# Edits to a minibinder against a TonB C-terminal domain-containing protein

The target was the TonB C-terminal domain-containing protein from Aquabacterium sp.

Target sequence: MGSTAWLAGCASKKQEAASSTGATSTPSKPAADPGAVTGTVKPGGRVVLSAPSQSRNWKEVRLQAARRLVAANPDITYMGKPPDLLRAIPVLTFELNADGTIRRVEVMRYPSQDRETVNIAVESMRRAAPFGNVSHLPKPWRFNETFLFNNQHKFKPMTLDQL

Starting binder sequence: DDDDDDEEEARRRRRRRRLLNFMWDALDELMRYNNPGARRRFFMQFIARLYELMNEAFADDDDDDDDYDYDMFEDIYRFMLRYVFQ

Modelled complex:
């Protein structure tokens, strides 16, 4: 009466022979910069980012996240010097799962005007996720970003203004 | 009993959150001025108060570099310097 009742693997996962060893595109750039982000525009104008790199520390996580944020949202971000009069400066906290997906978003500080910029910032960061596996980093798994909005409701992450 | 350790850690987090809020309030105020002289005068008052709050928020004398909140405070401070004097 012993039966090695083994899962009836009827629903075998259609896993992934998916690594296309085929040369879909031959020249992959050497990955010299761990914070480098590339994006592809899909039909319909949506930007799809390259997979995130695994960061060695929280400073690298913040930097990669800020770069992904700009790359994912080219129409509503600006680069260069922030203007003399910033319109809104929401601050958000992003808690991560071990795999670098967003677990929770907290508003750490609401701006004094243009509170809809909070929603723009939240949606923008969700488009930039995930941020790479963080299971090797010290807890808590979270970081902040400050969004420097101009009068056109475009923003620059403060992390990129520190470079 | 673990309650004392948790309460002390919560108290440290509240002091550091107060420092962050103070720095963001200062940045928020700076962006209301369209006059460089007014921005510099406000910034000097901010510096005087910042020292007091930093001493309270980082009263433990351990490694500052291991505290990622310290990096955020430094980033905000450097941005304010650039904003006021550039």
């Amino acid at each position: 009466m012993g039966s090695t009742a083994w899962l009836a693997g009827c629903a075998s996962k259609k896993q992934e022979a998916a690594s296309s060893t085929g040369a879909t595109s031959t020249p992959s750039k050497p990955a010299a910069d761990p914070g480098a982000v590339t994006g592809t525009v899909k039909p319909g104008g949506r930007v799809v980012l390259s997979a995130p790199s695994q960061s060695r520390n929280w400073k690298e996580v913040r930097l990669q996240a800020a770069r992904r944020l700009v790359a994912a949202n080219p129409d509503i971000t600006y680069m260069g010097k922030p203007p003399d009069l910033l319109r809104a400066i929401p601050v958000l906290t992003f808690e991560l799962n071990a795999d670098g997906t967003i677990r929770r978003v907290e508003v750490m500080r609401y701006p004094s005007q243009d509170r809809e910029t909070v929603n723009i910032a939240v949606e923008s960061m969700r488009r930039a996720a995930p941020f790479g596996n963080v299971s090797h980093l010290p807890k808590p798994w979270r970081f902040n970003e400050t969004f420097l909005f101009n009068n056109q409701h475009k923003f620059k992450p403060m992390t990129l203004d520190q470079l | 009993d673990d309650d004392d350790d948790d309460e002390e850690e919560a108290r440290r987090r509240r002091r550091r959150r107060r420092l962050l809020n103070f720095m963001w309030d200062a940045l928020d105020e700076l962006m209301r001025y369209n006059n460089p002289g007014a921005r510099r005068r406000f910034f000097m008052q901010f510096i005087a108060r910042l020292y007091e709050l930093m001493n309270e928020a980082f009263a433990d004398d351990d490694d500052d570099d291991d505290d990622y909140d310290y990096d955020m405070f430094e980033d905000i401070y450097r941005f304010m310097l650039r904003y006021v004097f550039q």

All structures and changes in binding described here were predicted by computation, and none was measured.

## Round 1: R17F/Y83P

Binder R17, in helix 1, rested against target M108, while Y83, in helix 3, contacted target D84 and hydrogen-bonded to its backbone. The double variant was predicted to bind far worse and was discarded. It could not be placed reliably on the target. Proline lacks tyrosine's hydroxyl and disrupts helices, a plausible cause, although neither edit was tested alone.

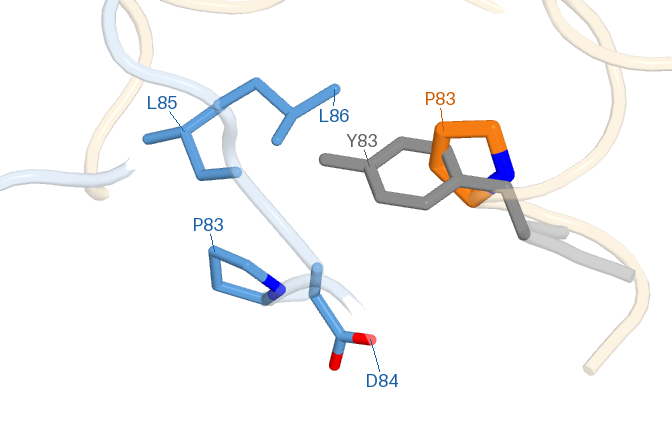
Y83P beside target P83, D84, L85 and L86, with the old side chain in gray, the new one in orange and target residues in blue. These views use one predicted model apiece and draw its polar contacts as dashes; the text follows the consensus of the predictions, so the two can differ.

## Round 2: F79E

Binder F79, in helix 3, lay among target P82, L86, L148, M158 and D161. Predicted affinity fell sharply with glutamate, and the edit was dropped. No dependable complex emerged, probably because a charge suits this largely nonpolar pocket poorly and would also repel D161.

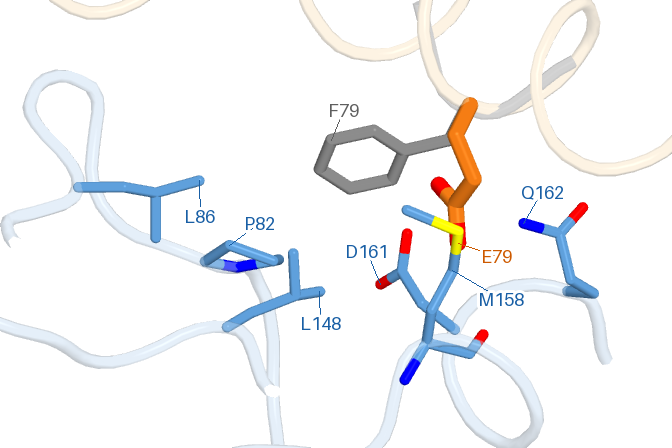
F79E laid onto the earlier pose, with target P82, L86, L148, M158 and D161.

## Round 3: D71T

In helix 3, binder D71 formed a salt bridge with target R62. Threonine was computed to be about neutral, so the incumbent stayed. T71 only grazed target K59 and R62, suggesting that the bridge had contributed little.

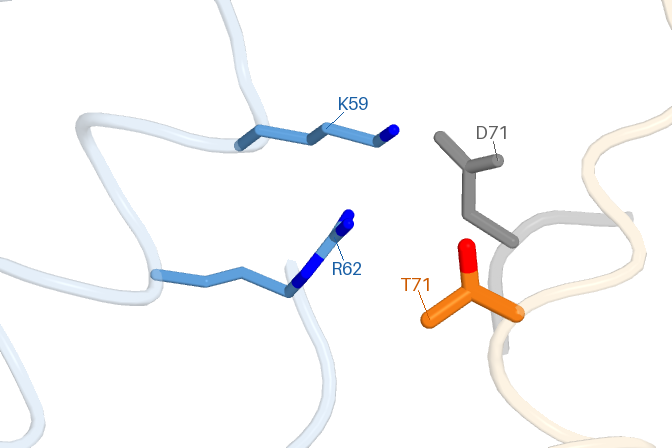
D71T with target K59 and R62.

## Round 4: D75Q

Binder D75, in helix 3, contacted target Q162 and hydrogen-bonded to it through the backbone. The edit left predicted affinity essentially unchanged and was not kept. Q75 retained these interactions, reached target M158 and hydrogen-bonded to T159. The binder repositioned, bringing its Y68 against target F143 and its Y77 against W6, but separating its F79 from L86. Gains and losses may have cancelled.

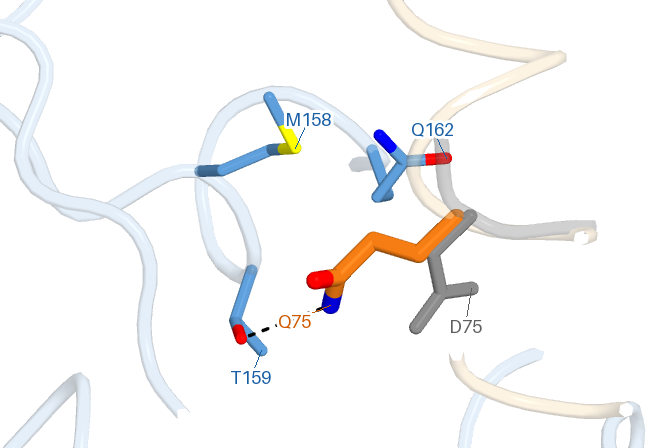
D75Q with target M158, T159 and Q162, the old binder laid onto the new pose.

## Round 5: N21D

Binder N21, in helix 1, lightly brushed target R109. The variant was predicted to bind about as well as the incumbent, which was retained. D21 remained marginal to R109, apparently too peripheral to exploit the opposite charge, although binder Y68 gained a hydrogen bond to the backbone of target N144.

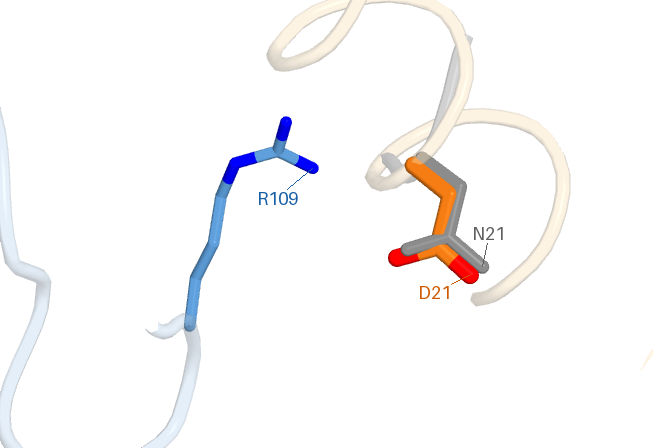
N21D with target R109, the old binder laid onto the new pose.

## Round 6: D28N

Binder D28, in helix 1, made a salt bridge with target R109. Asparagine was computed to be unfavorable and was rejected. The variant's placement was uncertain. Because asparagine resembles aspartate in size but is neutral, the lost charge was the likely cause.

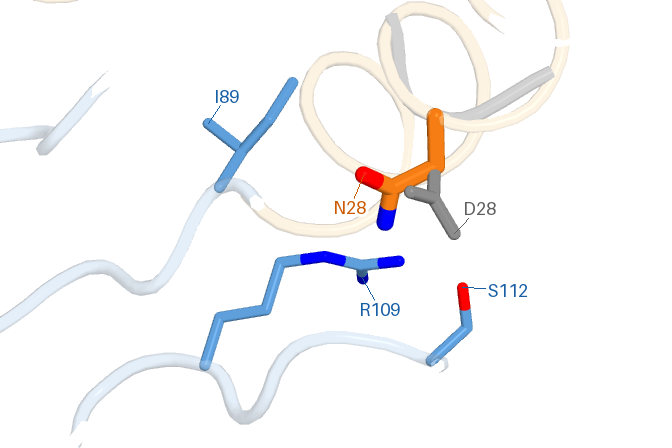
D28N laid onto the earlier pose, with target I89, R109 and S112.

## Round 7: R17Y/R82Q

Binder R17 leaned on target M108, and R82, in helix 3, engaged target D161 through a salt bridge and a hydrogen bond to its backbone. Predicted affinity fell, and neither edit was kept. No reliable binding geometry was found. Glutamine cannot form the salt bridge, but an aromatic residue at position 17, also present in round 1, could equally have been responsible.

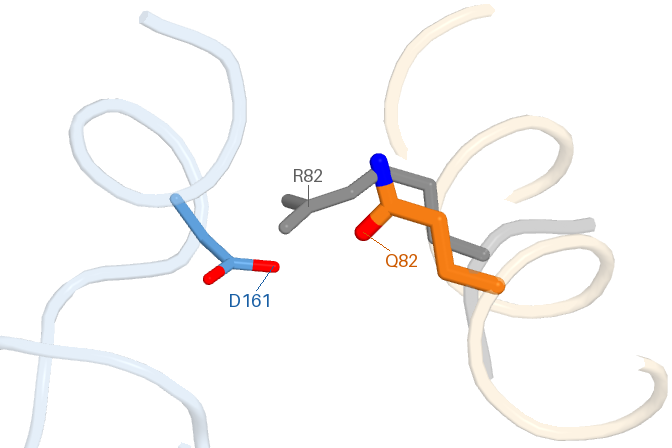
R82Q with target D161.

## Round 8: Y68L

Binder Y68, in helix 3, made only glancing contact with target R62 and R142. Leucine made no appreciable difference to predicted binding, and the incumbent stood. L68 settled against target W58, a nonpolar pairing that seemingly offered no net advantage.

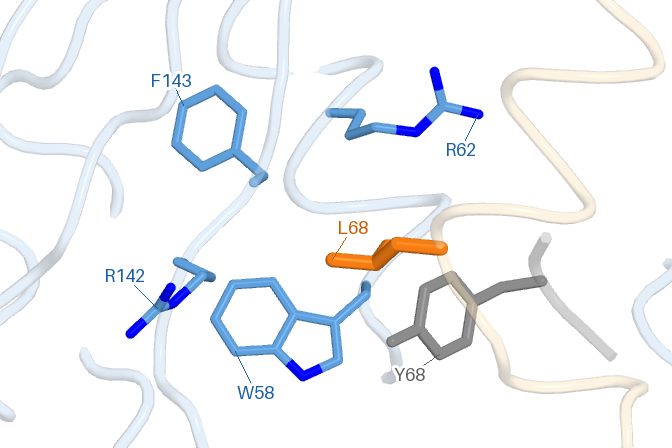
Y68L with target W58, R62, R142 and F143, the old binder laid onto the new pose.

## Round 9: I76L

Binder I76, in helix 3, scarcely reached target M158. The leucine variant was predicted to bind better and became the incumbent. L76 fitted against M158, while binder M31 gained contact with target R87 and binder Y68 with target F143. Leucine branches farther from the backbone and favors helices more than isoleucine does, either of which may have improved the fit.

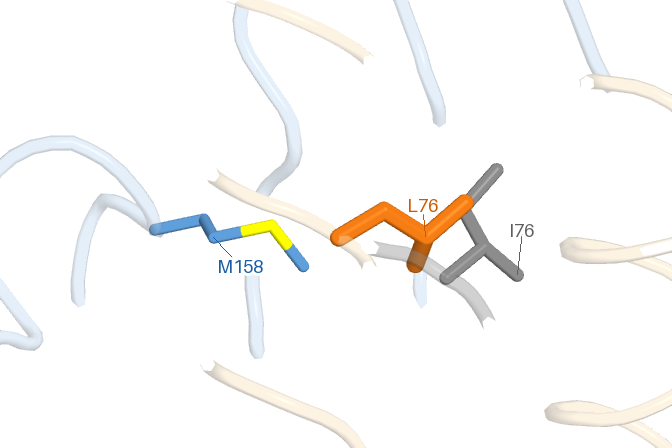
I76L with target M158.

## Round 10: L27F

In helix 1, binder L27 sat against target I89. With phenylalanine, the design was predicted to bind worse, so leucine stayed. The modelled complex was unreliable. Both residues are hydrophobic, which suggests that the larger, rigid ring did not fit the available space.

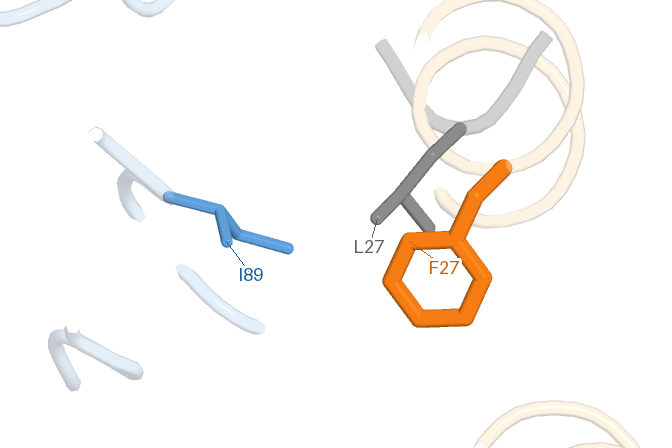
L27F with target I89.

## Round 11: R39Y/F79W

Binder R39, in helix 2, hydrogen-bonded to the backbone of target D84, and F79 occupied the pocket around target L148 and M158. The pair was computed to be strongly unfavorable and was discarded. It yielded no trustworthy pose. Tryptophan may have overfilled the pocket, or tyrosine may have forfeited the hydrogen bond, and the two effects could not be separated.

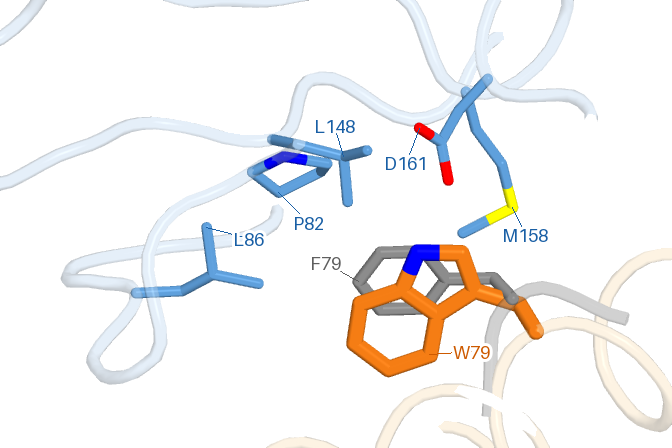
F79W laid onto the earlier pose, with target P82, L86, L148, M158 and D161.

## Round 12: Y51F

Binder Y51, in helix 2, had no persistent contact with the target. Predicted affinity stayed about level, and the edit was not adopted. F51 likewise remained unengaged, so the hydroxyl appeared dispensable. Binder Y68 lost its contact with target F143 at no evident cost.

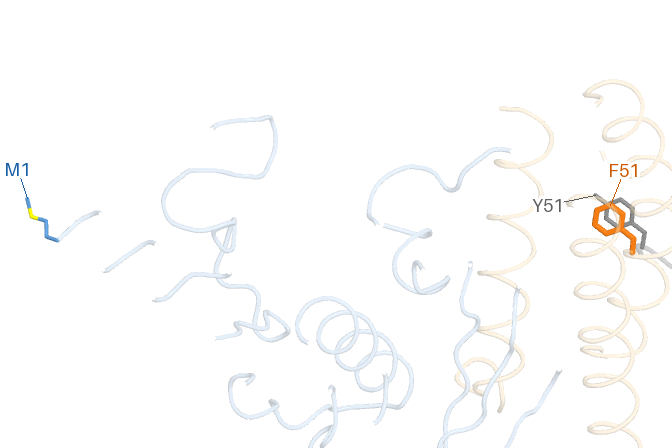
Y51F with target M1.

## Round 13: R78Q

Binder R78, in helix 3, just skimmed target Q162. The change was computed to have little effect on binding, leaving the incumbent in place. Q78 made no lasting target contact, consistent with a position at the edge of the interface.

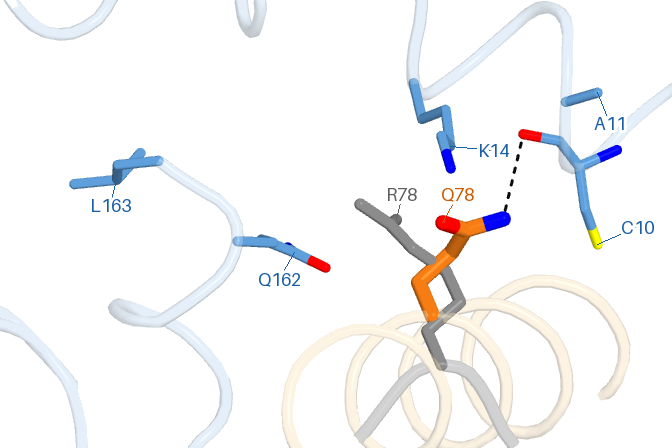
R78Q with target C10, A11, K14, Q162 and L163.

## Round 14: M31Q/D64V

Binder M31, in helix 1, lay along target L86, R87, A88 and I89, whereas D64, in a binder loop, had no regular target partner. Predicted affinity rose, and both edits entered the incumbent. Q31 stayed against L86 and hydrogen-bonded to its backbone, while V64 remained outside the interface. An amide suits exposed loop backbone and offers a plausible explanation, but an indirect effect of D64V was not excluded.

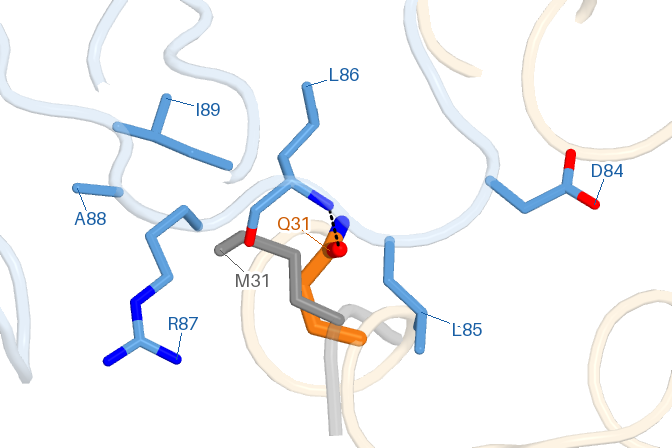
M31Q with the target segment from D84 to I89.

## Round 15: W24Y/F79M

Binder W24, in helix 1, covered target V91, M108 and R109, and F79 at this stage touched target L148, M158 and D161. Together, the edits were computed to be roughly neutral and were not carried forward.

Y24 kept V91 and R109, left M108, and reached target T146 with a hydrogen bond. Binder L20 took up contact with M108, and binder Q31 with target L85. M79 kept L148 and M158 but lost D161. Nearby, binder R82 lost close contact with target D161 and Q162, and binder Y83 moved its hydrogen bond from the backbone of target D84 to that of P83. A gain at one site may have offset a loss at the other.

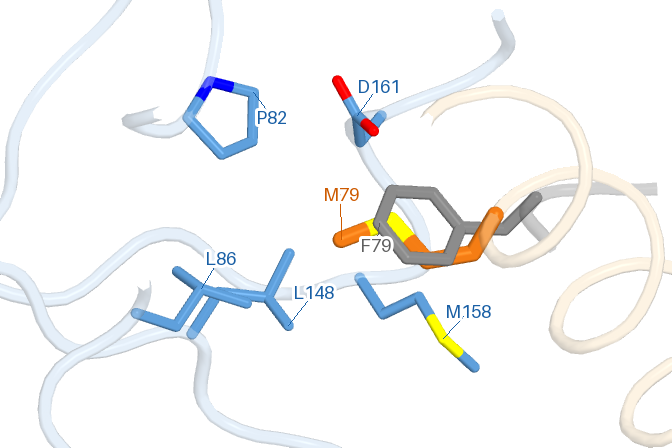
F79M with target P82, L86, L148, M158 and D161, the old binder laid onto the new pose.

## Round 16: W24Y

Binder W24, still against target V91, M108 and R109, was next replaced alone. This variant was predicted to bind far better and became the incumbent. Y24 again contacted V91, R109 and T146, hydrogen-bonding to T146. Binder L20 met target M108, binder N21 hydrogen-bonded to R109, and binder F79 regained target P82.

The smaller ring probably let helix 1 seat more closely while its hydroxyl supplied a polar anchor. Comparison with round 15 implied that F79M had erased this benefit, perhaps because flexible methionine filled the pocket less well.

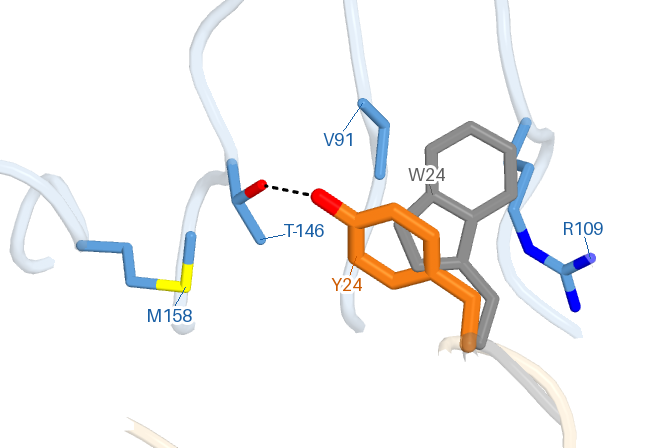
W24Y with target V91, R109, T146 and M158, the old binder laid onto the new pose.

## Round 17: L20N/L50F

Binder L20, in helix 1, now rested on target M108, while L50, in helix 2, made no consistent target contact. Predicted affinity fell steeply, and the incumbent was retained. N20 hardly reached M108, and F50 stayed clear of the target. The binder moved, and its D75 gained a backbone hydrogen bond with target Q162. Polar asparagine probably matched methionine poorly, though F50 could also have disturbed the binder's own packing.

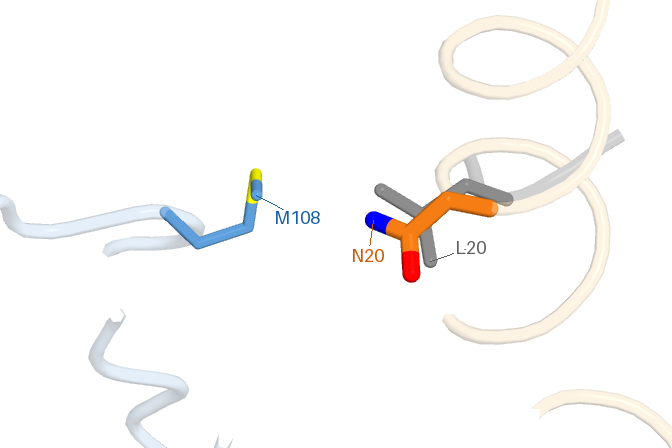
L20N with target M108.

## The final design and what the target favors

The best design came from round 16 and carried W24Y/M31Q/D64V/I76L. It had a confidently modelled interface and was predicted to bind far better than the starting design.

Final binder sequence: DDDDDDEEEARRRRRRRRLLNFMYDALDELQRYNNPGARRRFFMQFIARLYELMNEAFADDDDVDDDYDYDMFEDLYRFMLRYVFQ

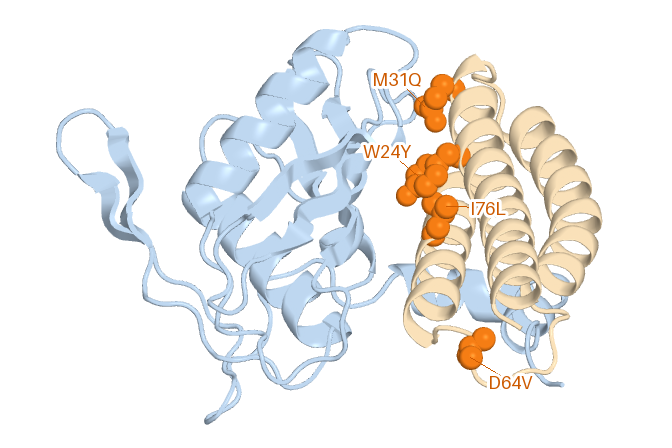
The whole final complex, with the target in pale blue, the binder in pale orange and the side chains that differ from the start as orange spheres.

In binder helix 1, the predictions favored tyrosine at position 24, lying against target V91 and R109 and hydrogen-bonding to T146. Target R109 also drew on binder N21, D25 and D28, with the clearest evidence for a negative charge at 28. Leucine suited position 27 against target I89 and probably position 20 against M108. Glutamine at 31 matched the backbone of target L86, although it was tested only alongside D64V.

In helix 3, the predictions favored leucine at 76 and phenylalanine at 79, both against the nonpolar surface around target M158. Binder R82 paired with target D161, and Y83 joined R39 of helix 2 in hydrogen-bonding to the backbone of target D84. These polar contacts appeared worth preserving, though they were edited only in combinations. Binder positions 51, 68, 71, 75 and 78 tolerated the substitutions tried, as did 21 in the starting design.

The predictions argued against neutralizing binder D28, placing an aromatic ring at 27, or replacing F79 with glutamate or methionine. With less certainty, because they came from paired edits, they also disfavored tryptophan at 79, proline at 83, asparagine at 20 and aromatic residues at 17.